Side-chain replacements in a minibinder against a Brevibacterium DUF2218 protein

The target was a DUF2218 domain-containing protein from Brevibacterium.

Target sequence: MTEDNAAVAQTPETPTSPVNHHIPHTVESRALVPTERPGRYGKQLAAHMGRKVPATWDEVTQTGVITFFDEAARARLAATDDGLDMTMTAIDAAALDRFEWVLGIHLIRFGAREDMECHWIRSDGAPGTSQTPHDLEERAKEKAAQKEAAQQQES

Starting binder sequence: QEAEEELRAFLLFLEFEDLKYAYYFNPPLFAQLSPEEQEAFRELLEEYERATLSDSDPAYKEVMRRFIRWFERNGIHFPPEMIRYVLQ

All structures and outcomes described here came from computation, and no affinity was measured.

The first variant carried D18Y, in the binder's first helix, where D18 formed salt bridges with target R109, R139 and K143. The replacement loosened the predicted hold relative to the starting design, which remained the running best. The variant could not be placed confidently on the target, probably because a neutral ring cannot balance this cluster of positive charges.

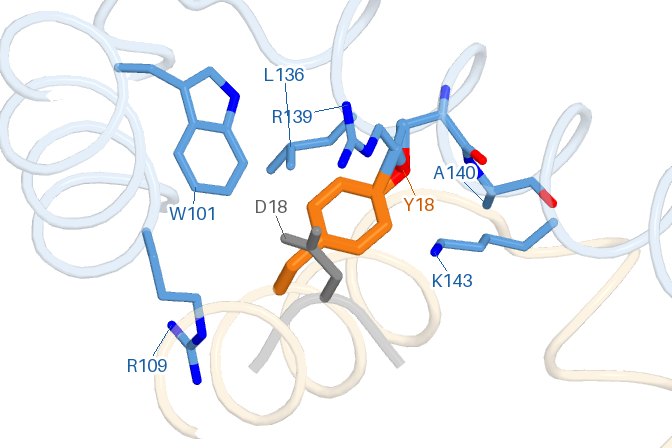
D18Y near target R109, R139 and K143, with the old side chain gray, the new one orange and target residues blue. Here and below, any dashes link polar atoms that lie close in one sampled model; the discussion ignores those that don't recur across predictions.

Binder F10, in the same helix, packed against target V53 and F69. With F10M, the binder was expected to bind less avidly than the running best. No reliable pose emerged. Methionine is hydrophobic, but its flexible chain may be a poor substitute for a broad, rigid ring.

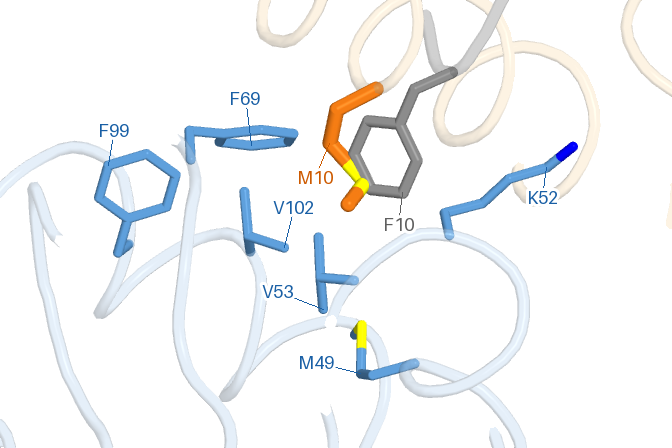
F10M with target M49, V53, F69 and V102.

Y23D changed a first-helix tyrosine that only grazed target K147. The mutant was predicted to bind far less avidly than the running best, and its placement was uncertain. So faint a contact did not explain the loss, although the ring may have supported the binder's own fold.

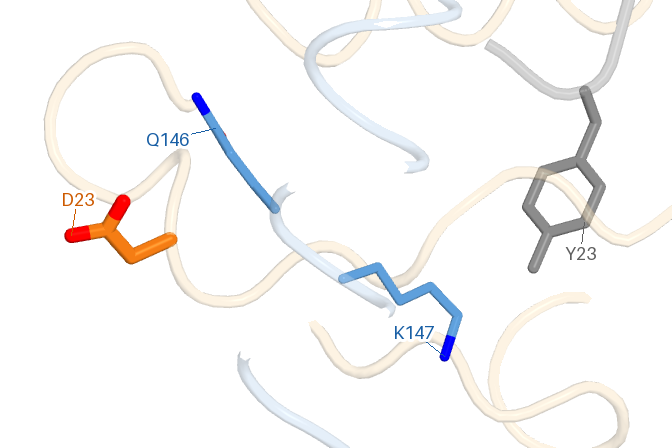
Y23D, laid onto the earlier design's pose, with target Q146 and K147.

D18G removed the binder side chain that paired with target R109, R139 and K143. The calculation flagged a loss of affinity and gave no dependable pose. Since both a large and a minimal neutral residue fared worse here, the missing charge was the likely common cause. Glycine also tends to destabilize helices.

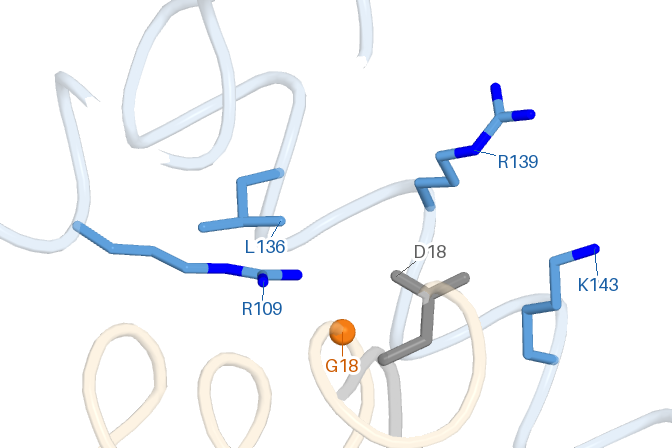
D18G with target R109, R139 and K143.

L19W enlarged a first-helix residue that just brushed target K143. It left the predicted hold far tighter, and the variant became the running best. W19 packed against target K143, Q146 and K147, and binder F25 gained contact with target R109. The broad indole ring probably covered the nonpolar stems of these long polar side chains, outweighing losses that included the salt bridge from binder D18 to target K143.

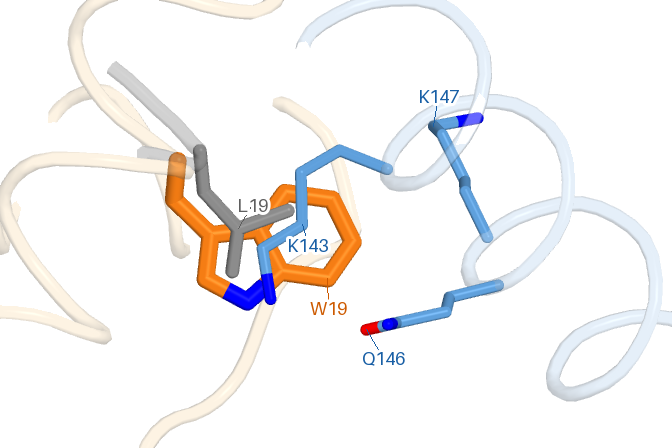
L19W with target K143, Q146 and K147.

On this background, L7E replaced a first-helix leucine in marginal contact with target F69 and R98. The binder was expected to bind more avidly, and it became the running best. E7 packed against F69, and binder Q88 gained a backbone hydrogen bond to target R51. An acid may have suited the neighborhood of R98, although this model showed no steady salt bridge between them.

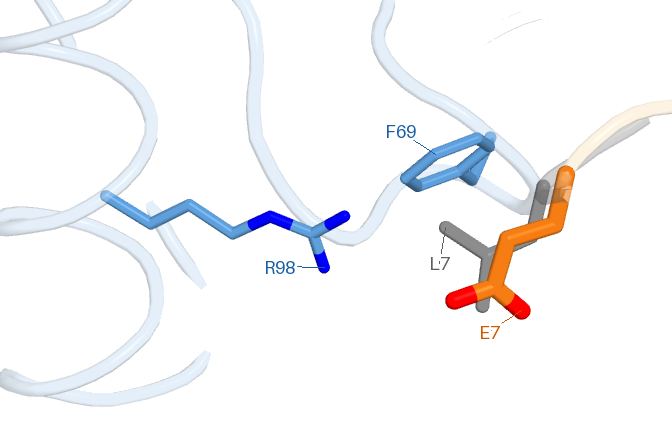
L7E with target F69 and R98.

Binder L53, in the third helix, lay against target R40, K43 and Q44. The L53E mutant was predicted to bind far less avidly than the running best. E53 formed a salt bridge with R40 and still touched Q44, but packing on R40 and K43 was lost, as were some first-helix contacts. A charge pair apparently could not make up for leucine's nonpolar surface.

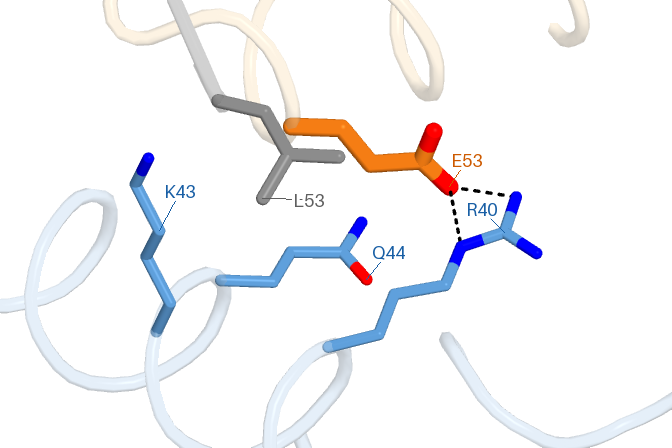
L53E with target R40, K43 and Q44.

F10N replaced the binder ring that now nestled among target M49, K52, V53, F68, F69 and V102. A large loss of affinity was predicted. N10 scarcely reached V102, and neighboring binder residues lost or changed partners. A small polar amide presumably left this largely hydrophobic pocket unfilled. Together with F10M, the result suggested a need for aromatic bulk.

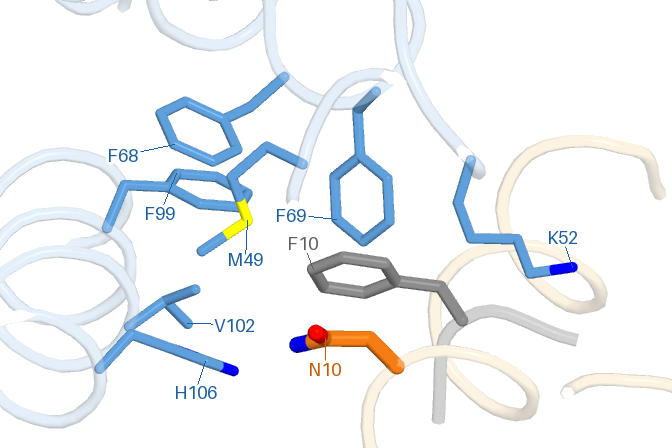
F10N with target M49, K52, F68, F69 and V102.

Binder E49, in the third helix, formed a salt bridge with target R40. E49L loosened the modelled hold relative to the running best. L49 packed against target F110, but the salt bridge was gone, and binder L53 lost touch with target K43. The new hydrophobic contact seemed to be worth less than the charge it displaced.

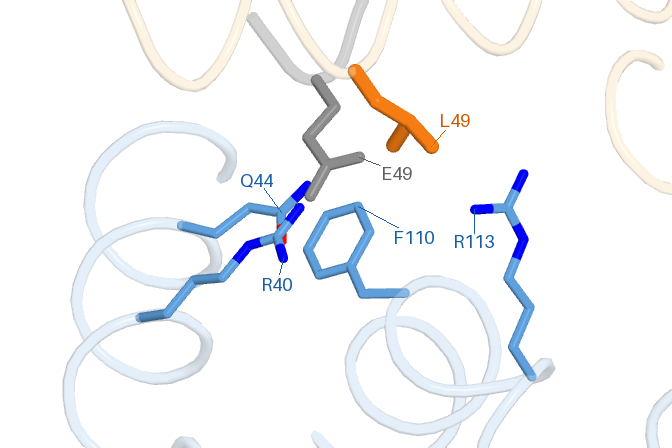
E49L with target R40, Q44, F110 and R113.

F13W enlarged a first-helix ring that rested on target H48 and K52. The binder was expected to bind more avidly and became the running best, now carrying L19W, L7E and F13W. W13 kept those contacts and reached target M49, while binder Q88 gained a backbone hydrogen bond to target K52. The larger ring probably filled the available space more completely.

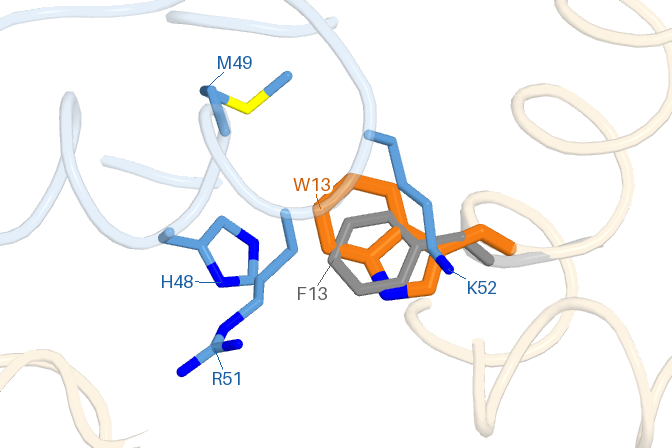
F13W with target H48, M49, R51 and K52.

E49H again replaced the binder glutamate paired with target R40. The mutant was predicted to bind less avidly than the running best. H49 made a backbone hydrogen bond with target Q44 and packed on target F110. Like leucine, it found new partners but carried no negative charge, which probably mattered more.

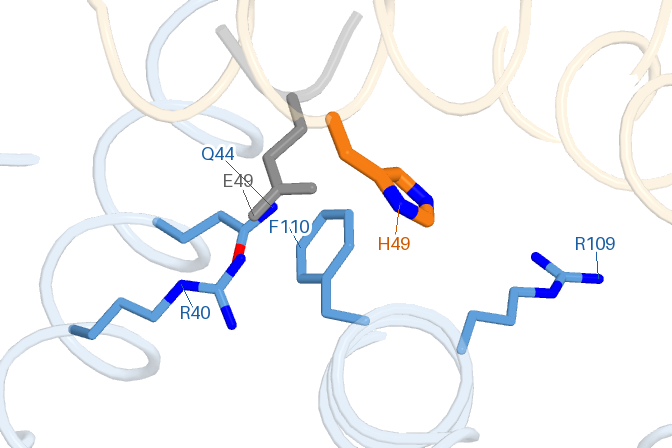
E49H with target R40, Q44 and F110.

E6R reversed the charge of a first-helix residue that lightly touched target F69. The calculation indicated little change in affinity, so the running best was retained. R6 formed a salt bridge with target D70. Such a pair at the rim of an interface may gain little, because water competes for both partners.

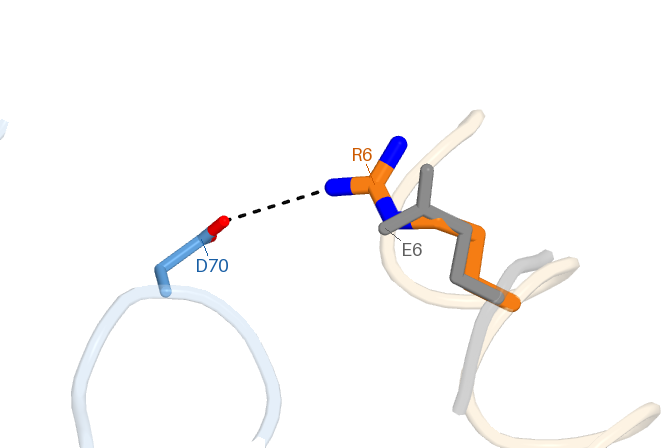
E6R with target D70.

Binder A3, near the start of the first helix, had no lasting contact with the target. A3L left the predicted hold about as it was and was not carried forward. L3 packed against target F69 and D70, but a salt bridge that the running best made between binder E7 and target R98 disappeared. The gain and loss may have cancelled.

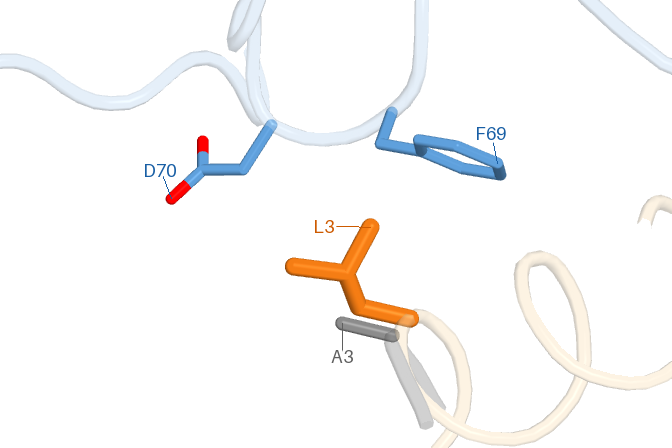
A3L with target F69 and D70.

N74Q lengthened a fourth-helix amide that only skimmed target K147. The binder was expected to bind about as avidly as the running best, which stayed in place. Q74 remained just as peripheral, as might be expected of so conservative a replacement. Binder Y23 lost a hydrogen bond to K147 at no evident cost.

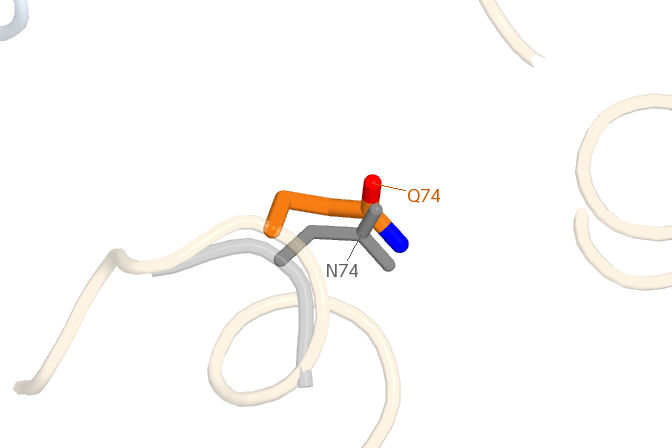
N74Q, with no target residue close enough to be drawn.

Q88R altered the binder's last residue, which made a backbone hydrogen bond to target K52. The mutant was predicted to bind much as the running best did and was not retained. R88 made only glancing contact with K52, suggesting that this terminal hydrogen bond contributed little.

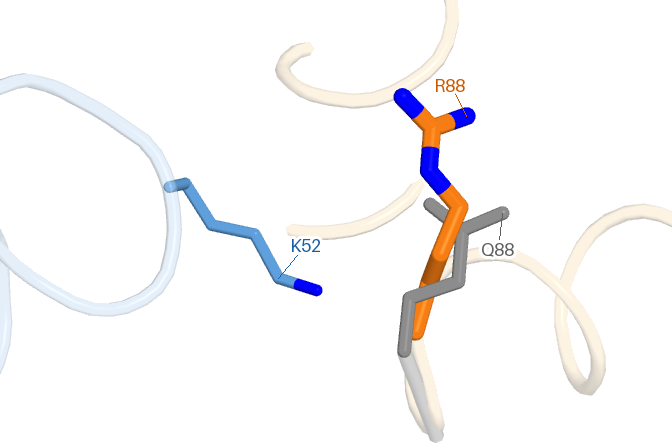
Q88R with target K52.

E49R put a positive charge in place of the binder acid paired with target R40. The calculation flagged a loss of affinity against the running best. R49 formed a hydrogen bond to the backbone of target R109 but lay close to the like charge of target R113. Repulsion may have contributed, yet leucine and histidine had also fared worse, so loss of the acid was the simplest shared explanation.

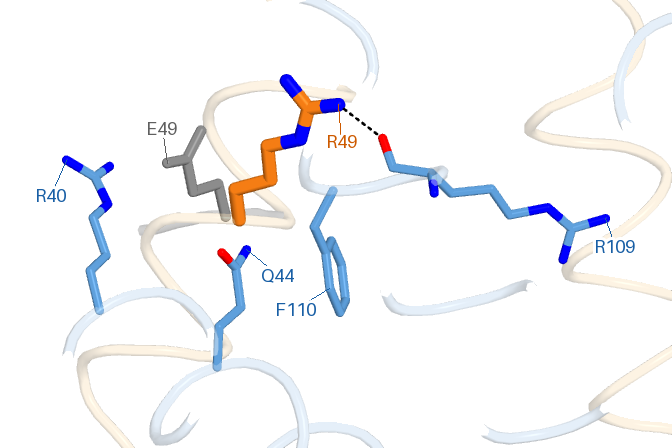
E49R with target R40, Q44, R109 and F110.

Binder F25, in the loop after the first helix, packed against target R109, A112 and L136. F25L left the predicted hold looser than that of the running best. Of these contacts, L25 kept only L136. Leucine was probably too short to span the patch, and it lacked a flat face to lay against the arginine.

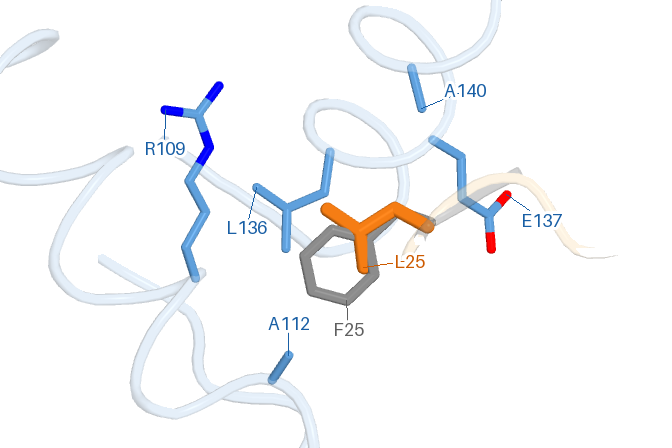
F25L with target R109, A112 and L136.

L53A shortened the binder side chain resting on target R40, K43 and Q44. The binder was expected to bind far less avidly than the running best. A53 hardly reached Q44, and the salt bridge from binder E49 to target R40 was lost. Taken with L53E, this suggested that the site needed nonpolar bulk despite its polar surroundings.

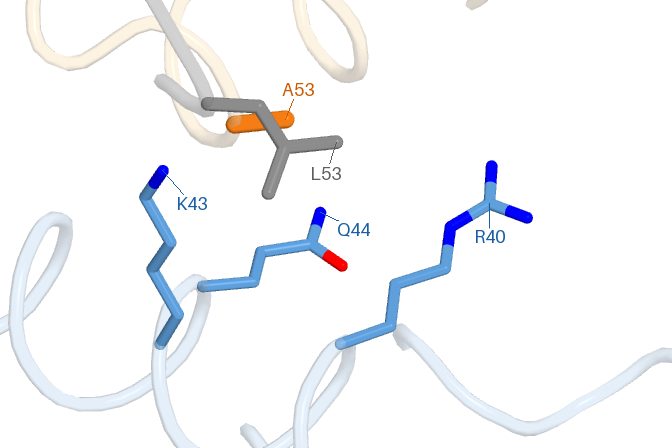
L53A with target R40, K43 and Q44.

The best design overall combined L7E, F13W and L19W. It was predicted to bind far better than the starting design, with a confidently modelled interface.

Final binder sequence: QEAEEEERAFLLWLEFEDWKYAYYFNPPLFAQLSPEEQEAFRELLEEYERATLSDSDPAYKEVMRRFIRWFERNGIHFPPEMIRYVLQ

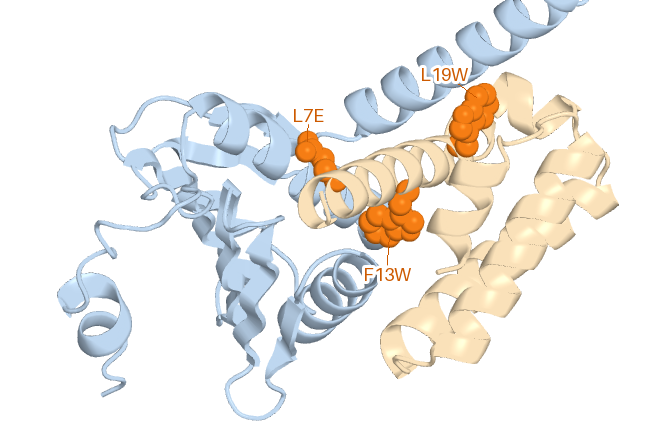
The final complex, with the target pale blue, the binder pale orange and the side chains that differ from the start shown as orange spheres.

For this target, the predictions favored a first helix rich in aromatic rings. Binder position 10 did best with phenylalanine in the pocket around target M49, V53, F68 and F69. Tryptophan was favored at position 13, against target H48, M49 and K52, and at position 19, against target K143, Q146 and K147. Binder F25 and L53 supplied further packing, on the target patches around R109 and Q44 respectively, and Y23 was worth keeping despite its modest contact.

The predictions also favored acids facing the target's arginines: binder D18 at R109 and R139, E49 at R40, and E7 near R98. They argued against removing the charge at binder positions 18 or 49, shrinking the side chains at 10, 25 or 53, and placing an acid at 23 or 53. The replacements tried at peripheral positions 3, 6, 74 and 88 made little predicted difference, even when they added a contact.